Biochemist: The target is an NF038129 family PEP-CTERM protein from the Telluria group: MKRLSGVLALLFACATACAGPSYHVVVDTQAYAGQSGYLDFLILGQAAASPIHATLTGFSGIADDGGGAPIFLGDVGGSSTTGVVLGNAEGWNEFGQWTRFGGHIVFDVRLDVDPQPGAGNTLEVALLDRDLNFLRAAGDAIVFATLPGQDPVVTHTDDVRLPEAPAAALCVTGLALLGLARRRRA

The starting minibinder has 64 residues: MKKHKLPVEDKEKFEEFADILKGSADKYGITVEFDENRNIYFYYDDKEKEFFKRLIPRLEKRLD

This is the structural model for those sequences.
């Protein structure tokens, strides 16, 4: 009884410490002040890809002037108020939030990647005008490239900041905990 | 009926795009064909034009 309770407590602690990587994202849209368009999130799914989910929460800086309907295509659910979840169950999975640009747009992203082997996936985030063209010549503002069993590779433009990038810290902590557990067994 | 050709020189990118498009093109009314030279052909009518105009730039970005 006591030994089983101790093992369950340890497993529970490990499960909570190994939550998928999360990112706090700040997009500076001042270059586009006076324009309206979309903050757009896209996952292009492959049939052979490992399942992934991107959970978007904590939106601030959205200035919805009613000039466009939100975009929900494919494996997408929720709302900008309650949180949006994009998956890769379809080929085209897109959430677009209409907004007036000019300020800082802030949101959190949690990426959950099934550990089973499979093709990688990419979450792409862009600023689009009302005609759905890229506002930036370079295209996406931030890209999260995922592979099962690996840390996401994150690339972004100068106007995007990730002031707290907990993914690397969480992975280091997880490896340290696994290392300590292995040492006790040896 | 309108036609657009997207050449994809990288074999791995071609196979990735084919997998994505086979899973989604029928849902949005776009017919997709592939040839032996890694060209992707898109066929669409005016009512699918707005989705098609979103599709191509996003695929082209993935080619670098």
């Amino acid at each position: 009884m006591k030994r089983l309770s101790g093992v369950l407590a340890l497993l529970f602690a490990c499960a909570t410490a190994c939550a998928g990587p999360s990112y706090h994202v700040v997009v500076d849209t001042q270059a586009y002040a006076g324009q309206s368009g979309y903050l757009d999130f896209l996952i292009l799914g492959q049939a052979a890809a490992s399942p992934i989910h991107a959970t978007l929460t904590g939106f601030s800086g959205i200035a919805d002037d009613g000039g466009g309907a939100p975009i929900f295509l494919g494996d997408v659910g929720g709302s900008s108020t309650t949180g949006v979840v994009l998956g890769n169950a379809e080929g085209w999975n897109e959430f677009g939030q209409w907004t007036r640009f000019g300020g800082h747009i802030v949101f959190d992203v949690r990426l959950d990647v099934d550990p089973q082997p499979g093709a990688g996936n990419t979450l792409e985030v862009a600023l689009l005008d009302r005609d759905l063209n890229f506002l930036r010549a370079a295209g996406d503002a931030i890209v999260f490239a995922t592979l099962p069993g690996q840390d996401p590779v994150v690339t972004h433009t100068d106007d995007v900041r990730l002031p707290e990038a907990p993914a690397a810290a969480l992975c280091v902590t997880g490896l340290a905990l696994l290392g300590l557990a292995r040492r006790r067994r040896a | 009926m309108k036609k657009h050709k997207l050449p994809v020189e990288d074999k791995e990118k071609f196979e990735e795009f084919a997998d994505i498009l086979k899973g989604s093109a029928d849902k949005y009314g776009i017919t997709v064909e592939f040839d032996e030279n890694r060209n992707i052909y898109f066929y669409y009518d005016d009512k699918e034009k707005e989705f098609f105009k979103r599709l191509i730039p996003r695929l082209e970005k993935r080619l670098d």

Where do they meet?

Structural biologist: Target strands present hydrophobic L42, L44, L73 and W92 alongside acidic D40, E94 and E124, while its loops add Q46, L132 and F134. The binder covers this site with two helices and a loop. All structures and binding effects here are computed predictions, with no laboratory measurement behind them.

Biochemist: Each round mutates the best binder so far, the parent sequence. What does L55->I do?

Structural biologist: Predicted binding is about the same. Both isomers rest against target W92 from helix 2, so branching seems unimportant here. Leucine stays.

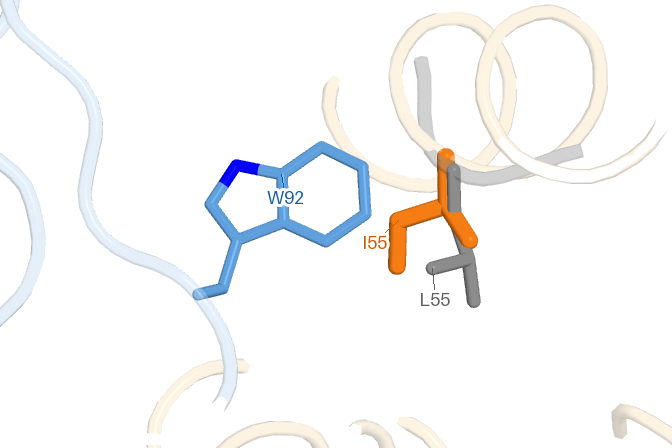
L55->I beside target W92, with the old side chain gray, the new one orange and target residues blue. Only one of the repeated predictions is pictured each time, with dashes for its possible hydrogen bonds; only those that persist from model to model count as bonds in the text.

Biochemist: And R58->H, on the same helix?

Structural biologist: The modelled interaction gets stronger, and H58 enters the parent sequence. Arginine's salt bridges to target D40, E124 and D140 go, but histidine still lies against target L42, W92 and F134. A ring may suit this partly aromatic patch better than a long charged chain. Binder Y28 also gains packing and a backbone hydrogen bond with target W92, and binder R54 reaches target I71.

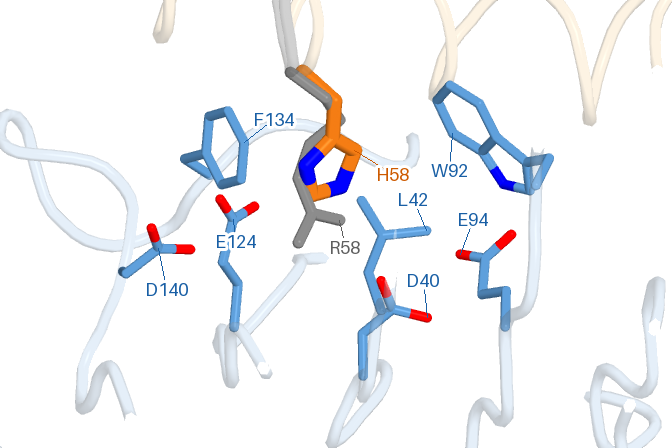
R58->H among target D40, L42, W92, E124, F134 and D140.

Biochemist: What about P57->L, next door?

Structural biologist: Predicted affinity increases greatly, so L57 is kept. Proline touches target F134, whereas leucine also reaches target N133. Replacing proline restores a backbone NH too, which may steady helix 2. The gain comes although binder D19, K27 and Y28 lose some contact.

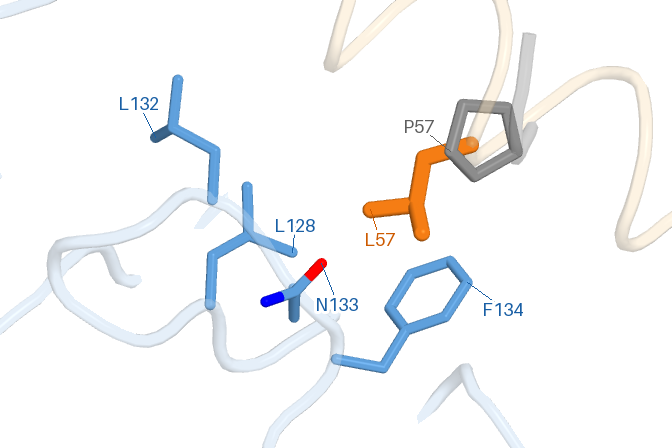
P57->L near target L132, N133 and F134.

Biochemist: How does E16->M fare in helix 1?

Structural biologist: It makes no real difference to predicted binding and is set aside. Methionine leans on target Q46 as glutamate does, and binder D19 regains packing against target A47.

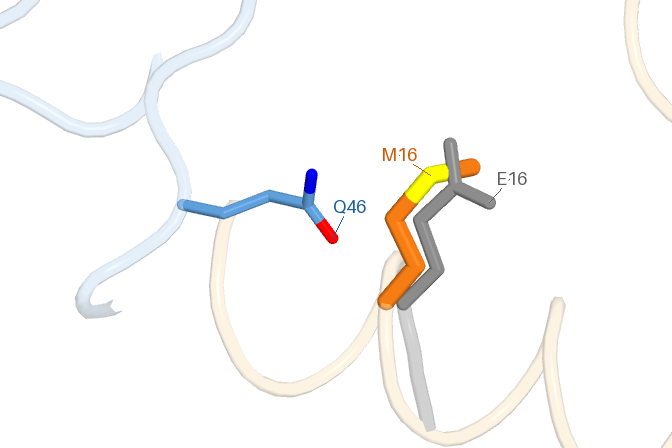
E16->M beside target Q46.

Biochemist: And D45->G?

Structural biologist: Predicted affinity holds level. Neither residue at this loop position makes lasting contact with the target, and aspartate stays.

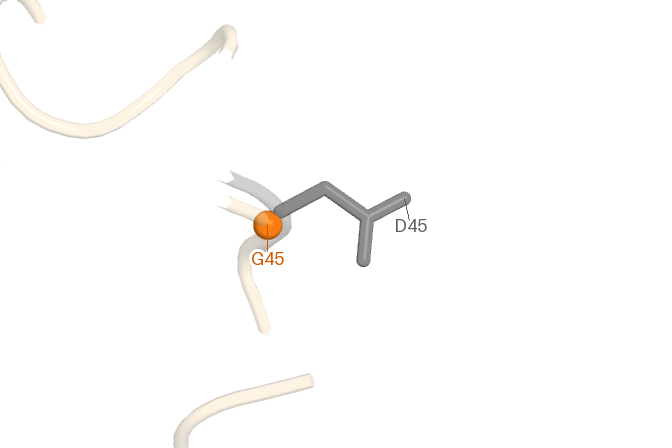
D45->G, with no target residue close enough to draw.

Biochemist: What about E16->M + E50->D?

Structural biologist: The pair gives a comparable predicted binder and is not adopted. M16 again meets target Q46, and the shorter acid in helix 2 still reaches target L132. Elsewhere, binder S24 gains a hydrogen bond to the target's G91 backbone, while binder L59 leaves target W92.

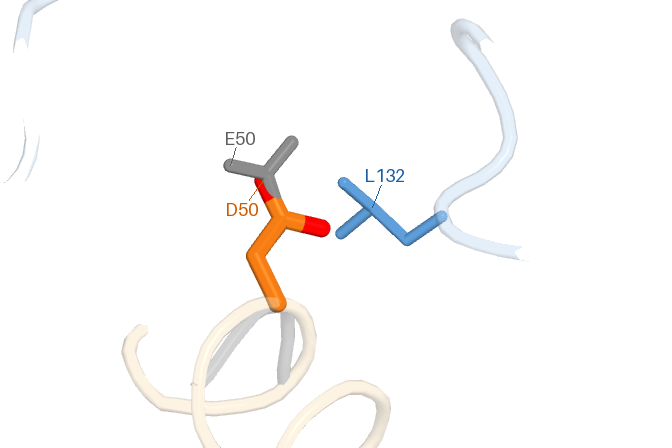
E50->D beside target L132.

Biochemist: What does R62->K do in helix 2?

Structural biologist: The modelled interaction is about as strong, and arginine stays. Lysine also offers a greasy stem for target L44 and a positive tip for the salt bridge to target E124.

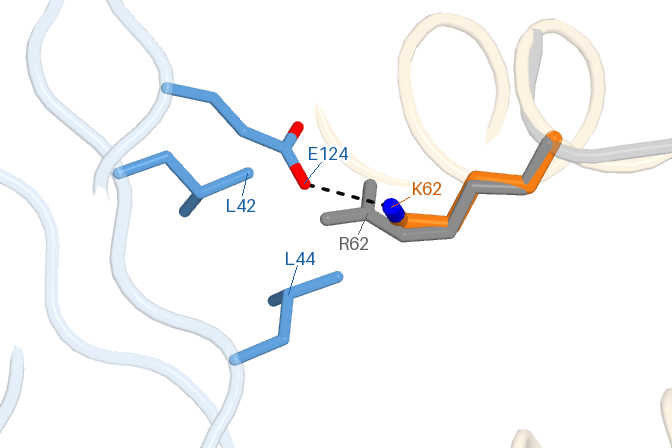
R62->K near target L42, L44 and E124.

Biochemist: And the opposite exchange, K27->R?

Structural biologist: Predicted binding hardly moves. Either base forms a salt bridge from the binder loop to target E90, so the charge appears sufficient. Lysine remains.

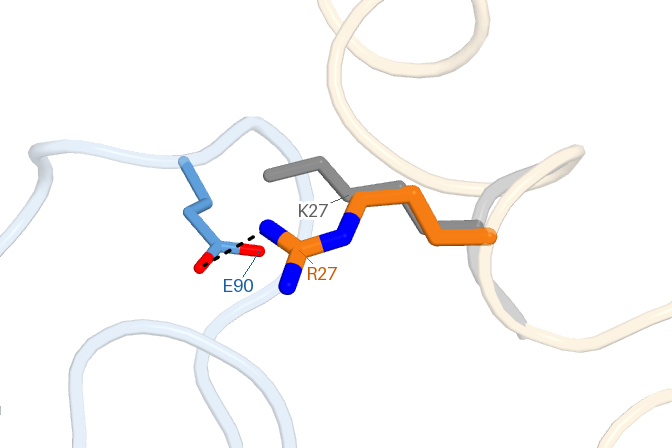
K27->R beside target E90.

Biochemist: How about F51->L, in helix 2?

Structural biologist: This is a poorer predicted binder, so it is dropped. Phenylalanine spans target L73 and W92, but leucine only grazes L73, and binder L59 also loses target W92. In this parent sequence, the smaller side chain seems to leave the patch underfilled.

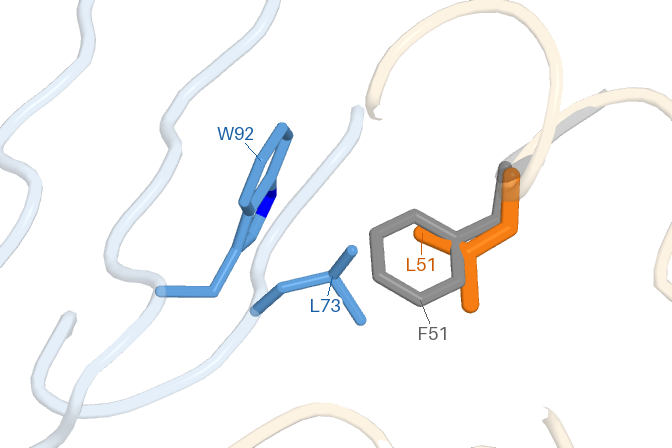
F51->L near target L73 and W92.

Biochemist: What happens with K27->R + H58->W?

Structural biologist: Predicted affinity is essentially unchanged, and neither is kept. R27 preserves the bridge to target E90. In the parent sequence, H58 now hydrogen-bonds to target D40. Tryptophan retains that bond and the hydrophobic contacts while spreading onto target E124 and A126. There is apparently room for a larger ring, without evident benefit.

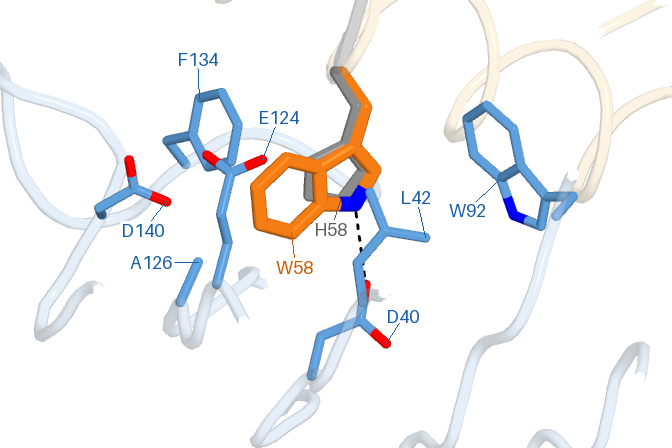
H58->W among target D40, L42, W92, E124, A126 and F134.

Biochemist: And I20->Q + K53->Y?

Structural biologist: Predicted binding is far weaker, and the pair is rejected. In the parent sequence, I20 in helix 1 nestles against target L44, Q46 and G91, while K53 in helix 2 touches target L132 and hydrogen-bonds to the target's D131 backbone. The variant cannot be placed reliably, so its contacts are unknown. Burying a polar amide or losing lysine's bond could be costly, but neither mutation can be singled out.

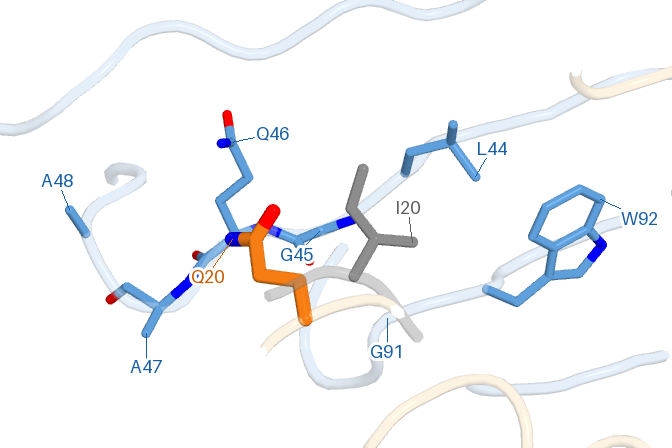
I20->Q overlaid on the parent sequence's pose, near target L44, Q46 and G91.

Biochemist: What about E16->M + A25->L?

Structural biologist: Together they are predicted to strengthen binding, and both are carried forward. M16 keeps the contact with target Q46. In the loop, alanine has no steady partner, but leucine reaches target W92 as binder S24 withdraws from it. Since E16->M alone is neutral on the same parent sequence, leucine's hydrophobic contact is the likelier cause, though the two could cooperate.

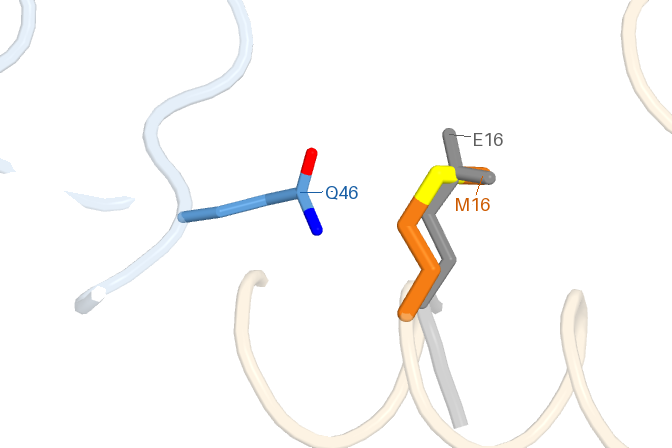
E16->M beside target Q46.

Biochemist: And D64->Q, at the binder's C-terminus?

Structural biologist: The modelled interaction gets much weaker, so aspartate stays. Neither residue steadily touches the target, and the contacts do not explain this result.

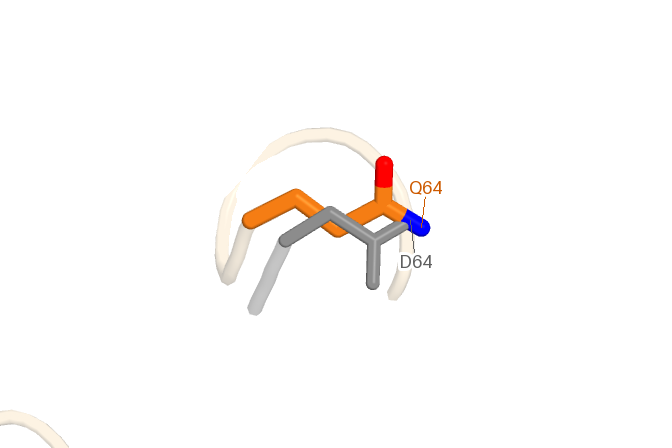
D64->Q, with no target residue close enough to draw.

Biochemist: How does L57->R + K61->D fare?

Structural biologist: Predicted affinity decreases, and both are discarded. R57 trades leucine's packing on target N133 and F134 for a hydrogen bond to N133. D61 still touches target F134, but loses lysine's salt bridges to target E124 and D140 and puts a negative charge near the latter. Either lost packing or repulsion along helix 2 could be responsible.

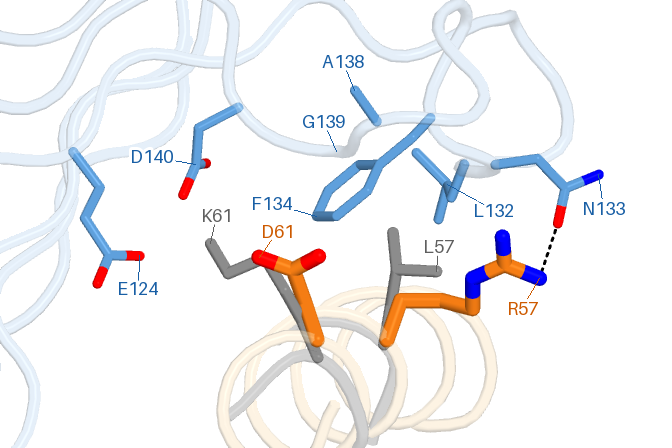
L57->R + K61->D near target E124, N133, F134 and D140.

Biochemist: What does S24->A do?

Structural biologist: Predicted binding stays similar, and serine remains. This loop position now only brushes target G91, with or without its hydroxyl.

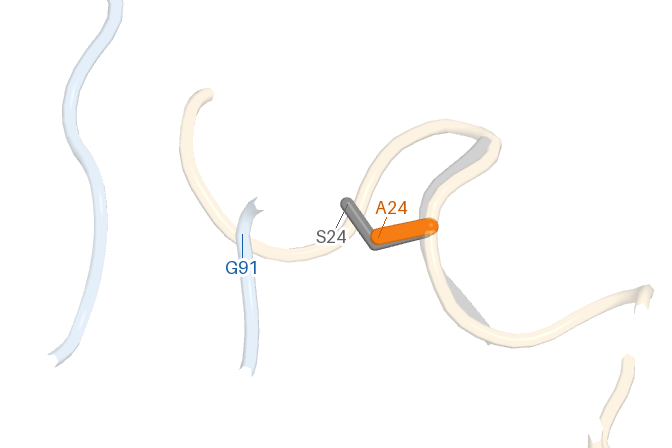
S24->A beside target G91.

Biochemist: And F51->L + R62->K?

Structural biologist: The result is an equivalent predicted binder, which is not adopted. L51 holds target L73 but loses target W92. K62 keeps target L44 and E124 but lacks arginine's hydrogen bond to target T122. So the ring at 51 is not always needed. Perhaps binder L25 now compensates on target W92, though nothing isolates that effect.

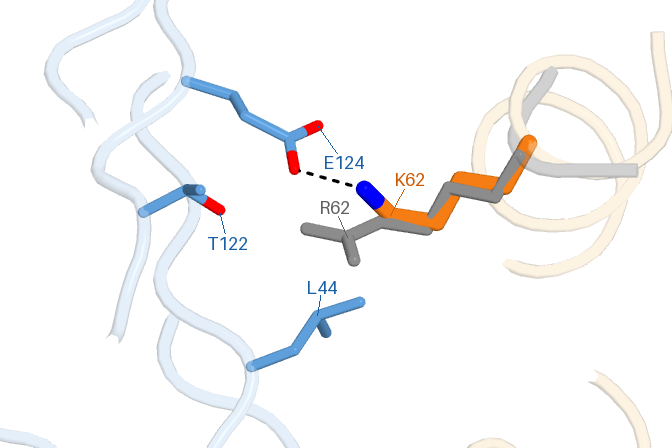
R62->K near target L44, T122 and E124.

Biochemist: What about E50->D + R62->K?

Structural biologist: Little changes in predicted affinity, and the parent sequence stands. Both mutations conserve charge, with D50 still on target L132 and K62 on target L44 and E124. The bond to target T122 goes, as does binder L25's contact with target W92, so that contact may not fully explain the earlier gain.

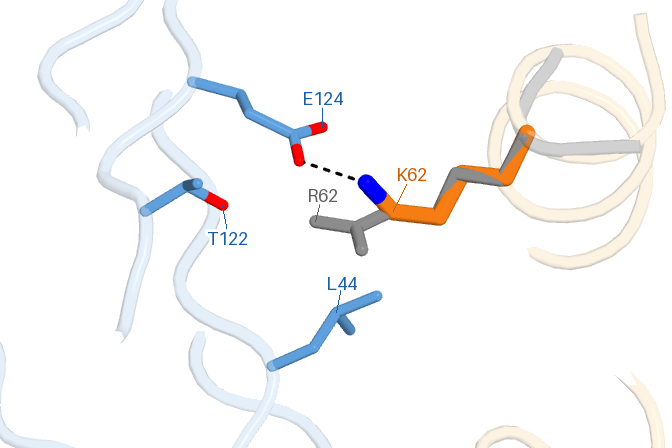
R62->K beside target L44, T122 and E124.

Biochemist: And S24->A + L55->I?

Structural biologist: Modelled binding is much as before, and neither is retained. A24 skims target G91 and W92, while I55 preserves leucine's hydrophobic contact with the latter.

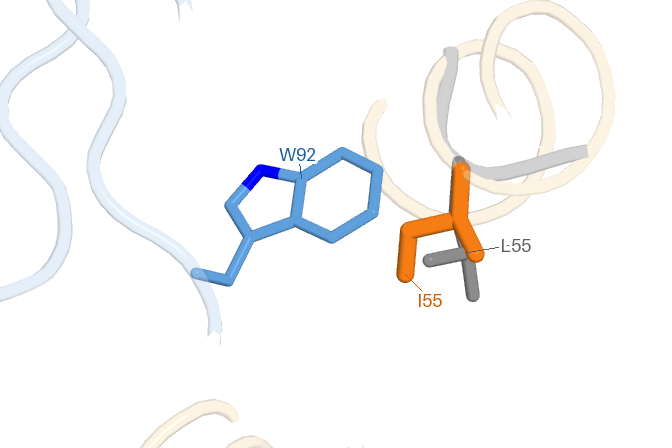
L55->I beside target W92.

Biochemist: Which design comes out best overall?

Structural biologist: The one carrying E16->M + A25->L + P57->L + R58->H, a far better predicted binder than the start, with a confidently modelled interface: MKKHKLPVEDKEKFEMFADILKGSLDKYGITVEFDENRNIYFYYDDKEKEFFKRLILHLEKRLD

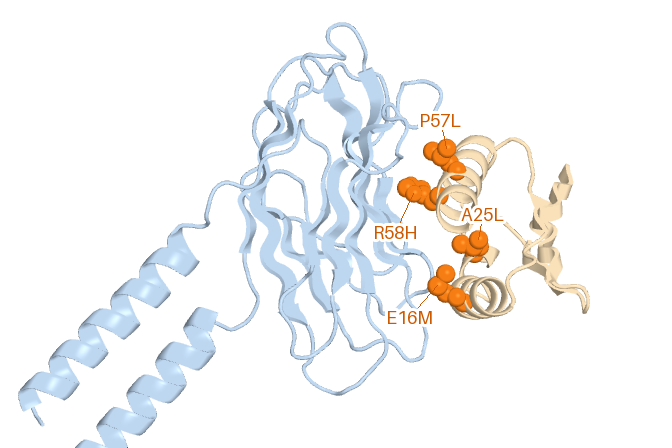
The final complex, with the target pale blue, the binder pale orange and side chains that differ from the start as orange spheres.

Biochemist: So what does this target want from a binder?

Structural biologist: The predictions favor nonpolar coverage of target W92 and F134. The clearest preferences are leucine at binder position 57 and a hydrogen-bonding ring at 58, where histidine suffices. Leucine at 25 probably helps, 55 accepts leucine or isoleucine, and phenylalanine is the safer choice at 51.

Around that core, positive side chains at binder positions 27, 54, 61 and 62 pair with the target's acids, and lysine or arginine serves at 27 and 62. The predictions argue against proline at 57, against combining arginine there with an acid at 61, and against glutamine at 20 together with tyrosine at 53. They also favor keeping binder D64, for reasons the interface does not reveal.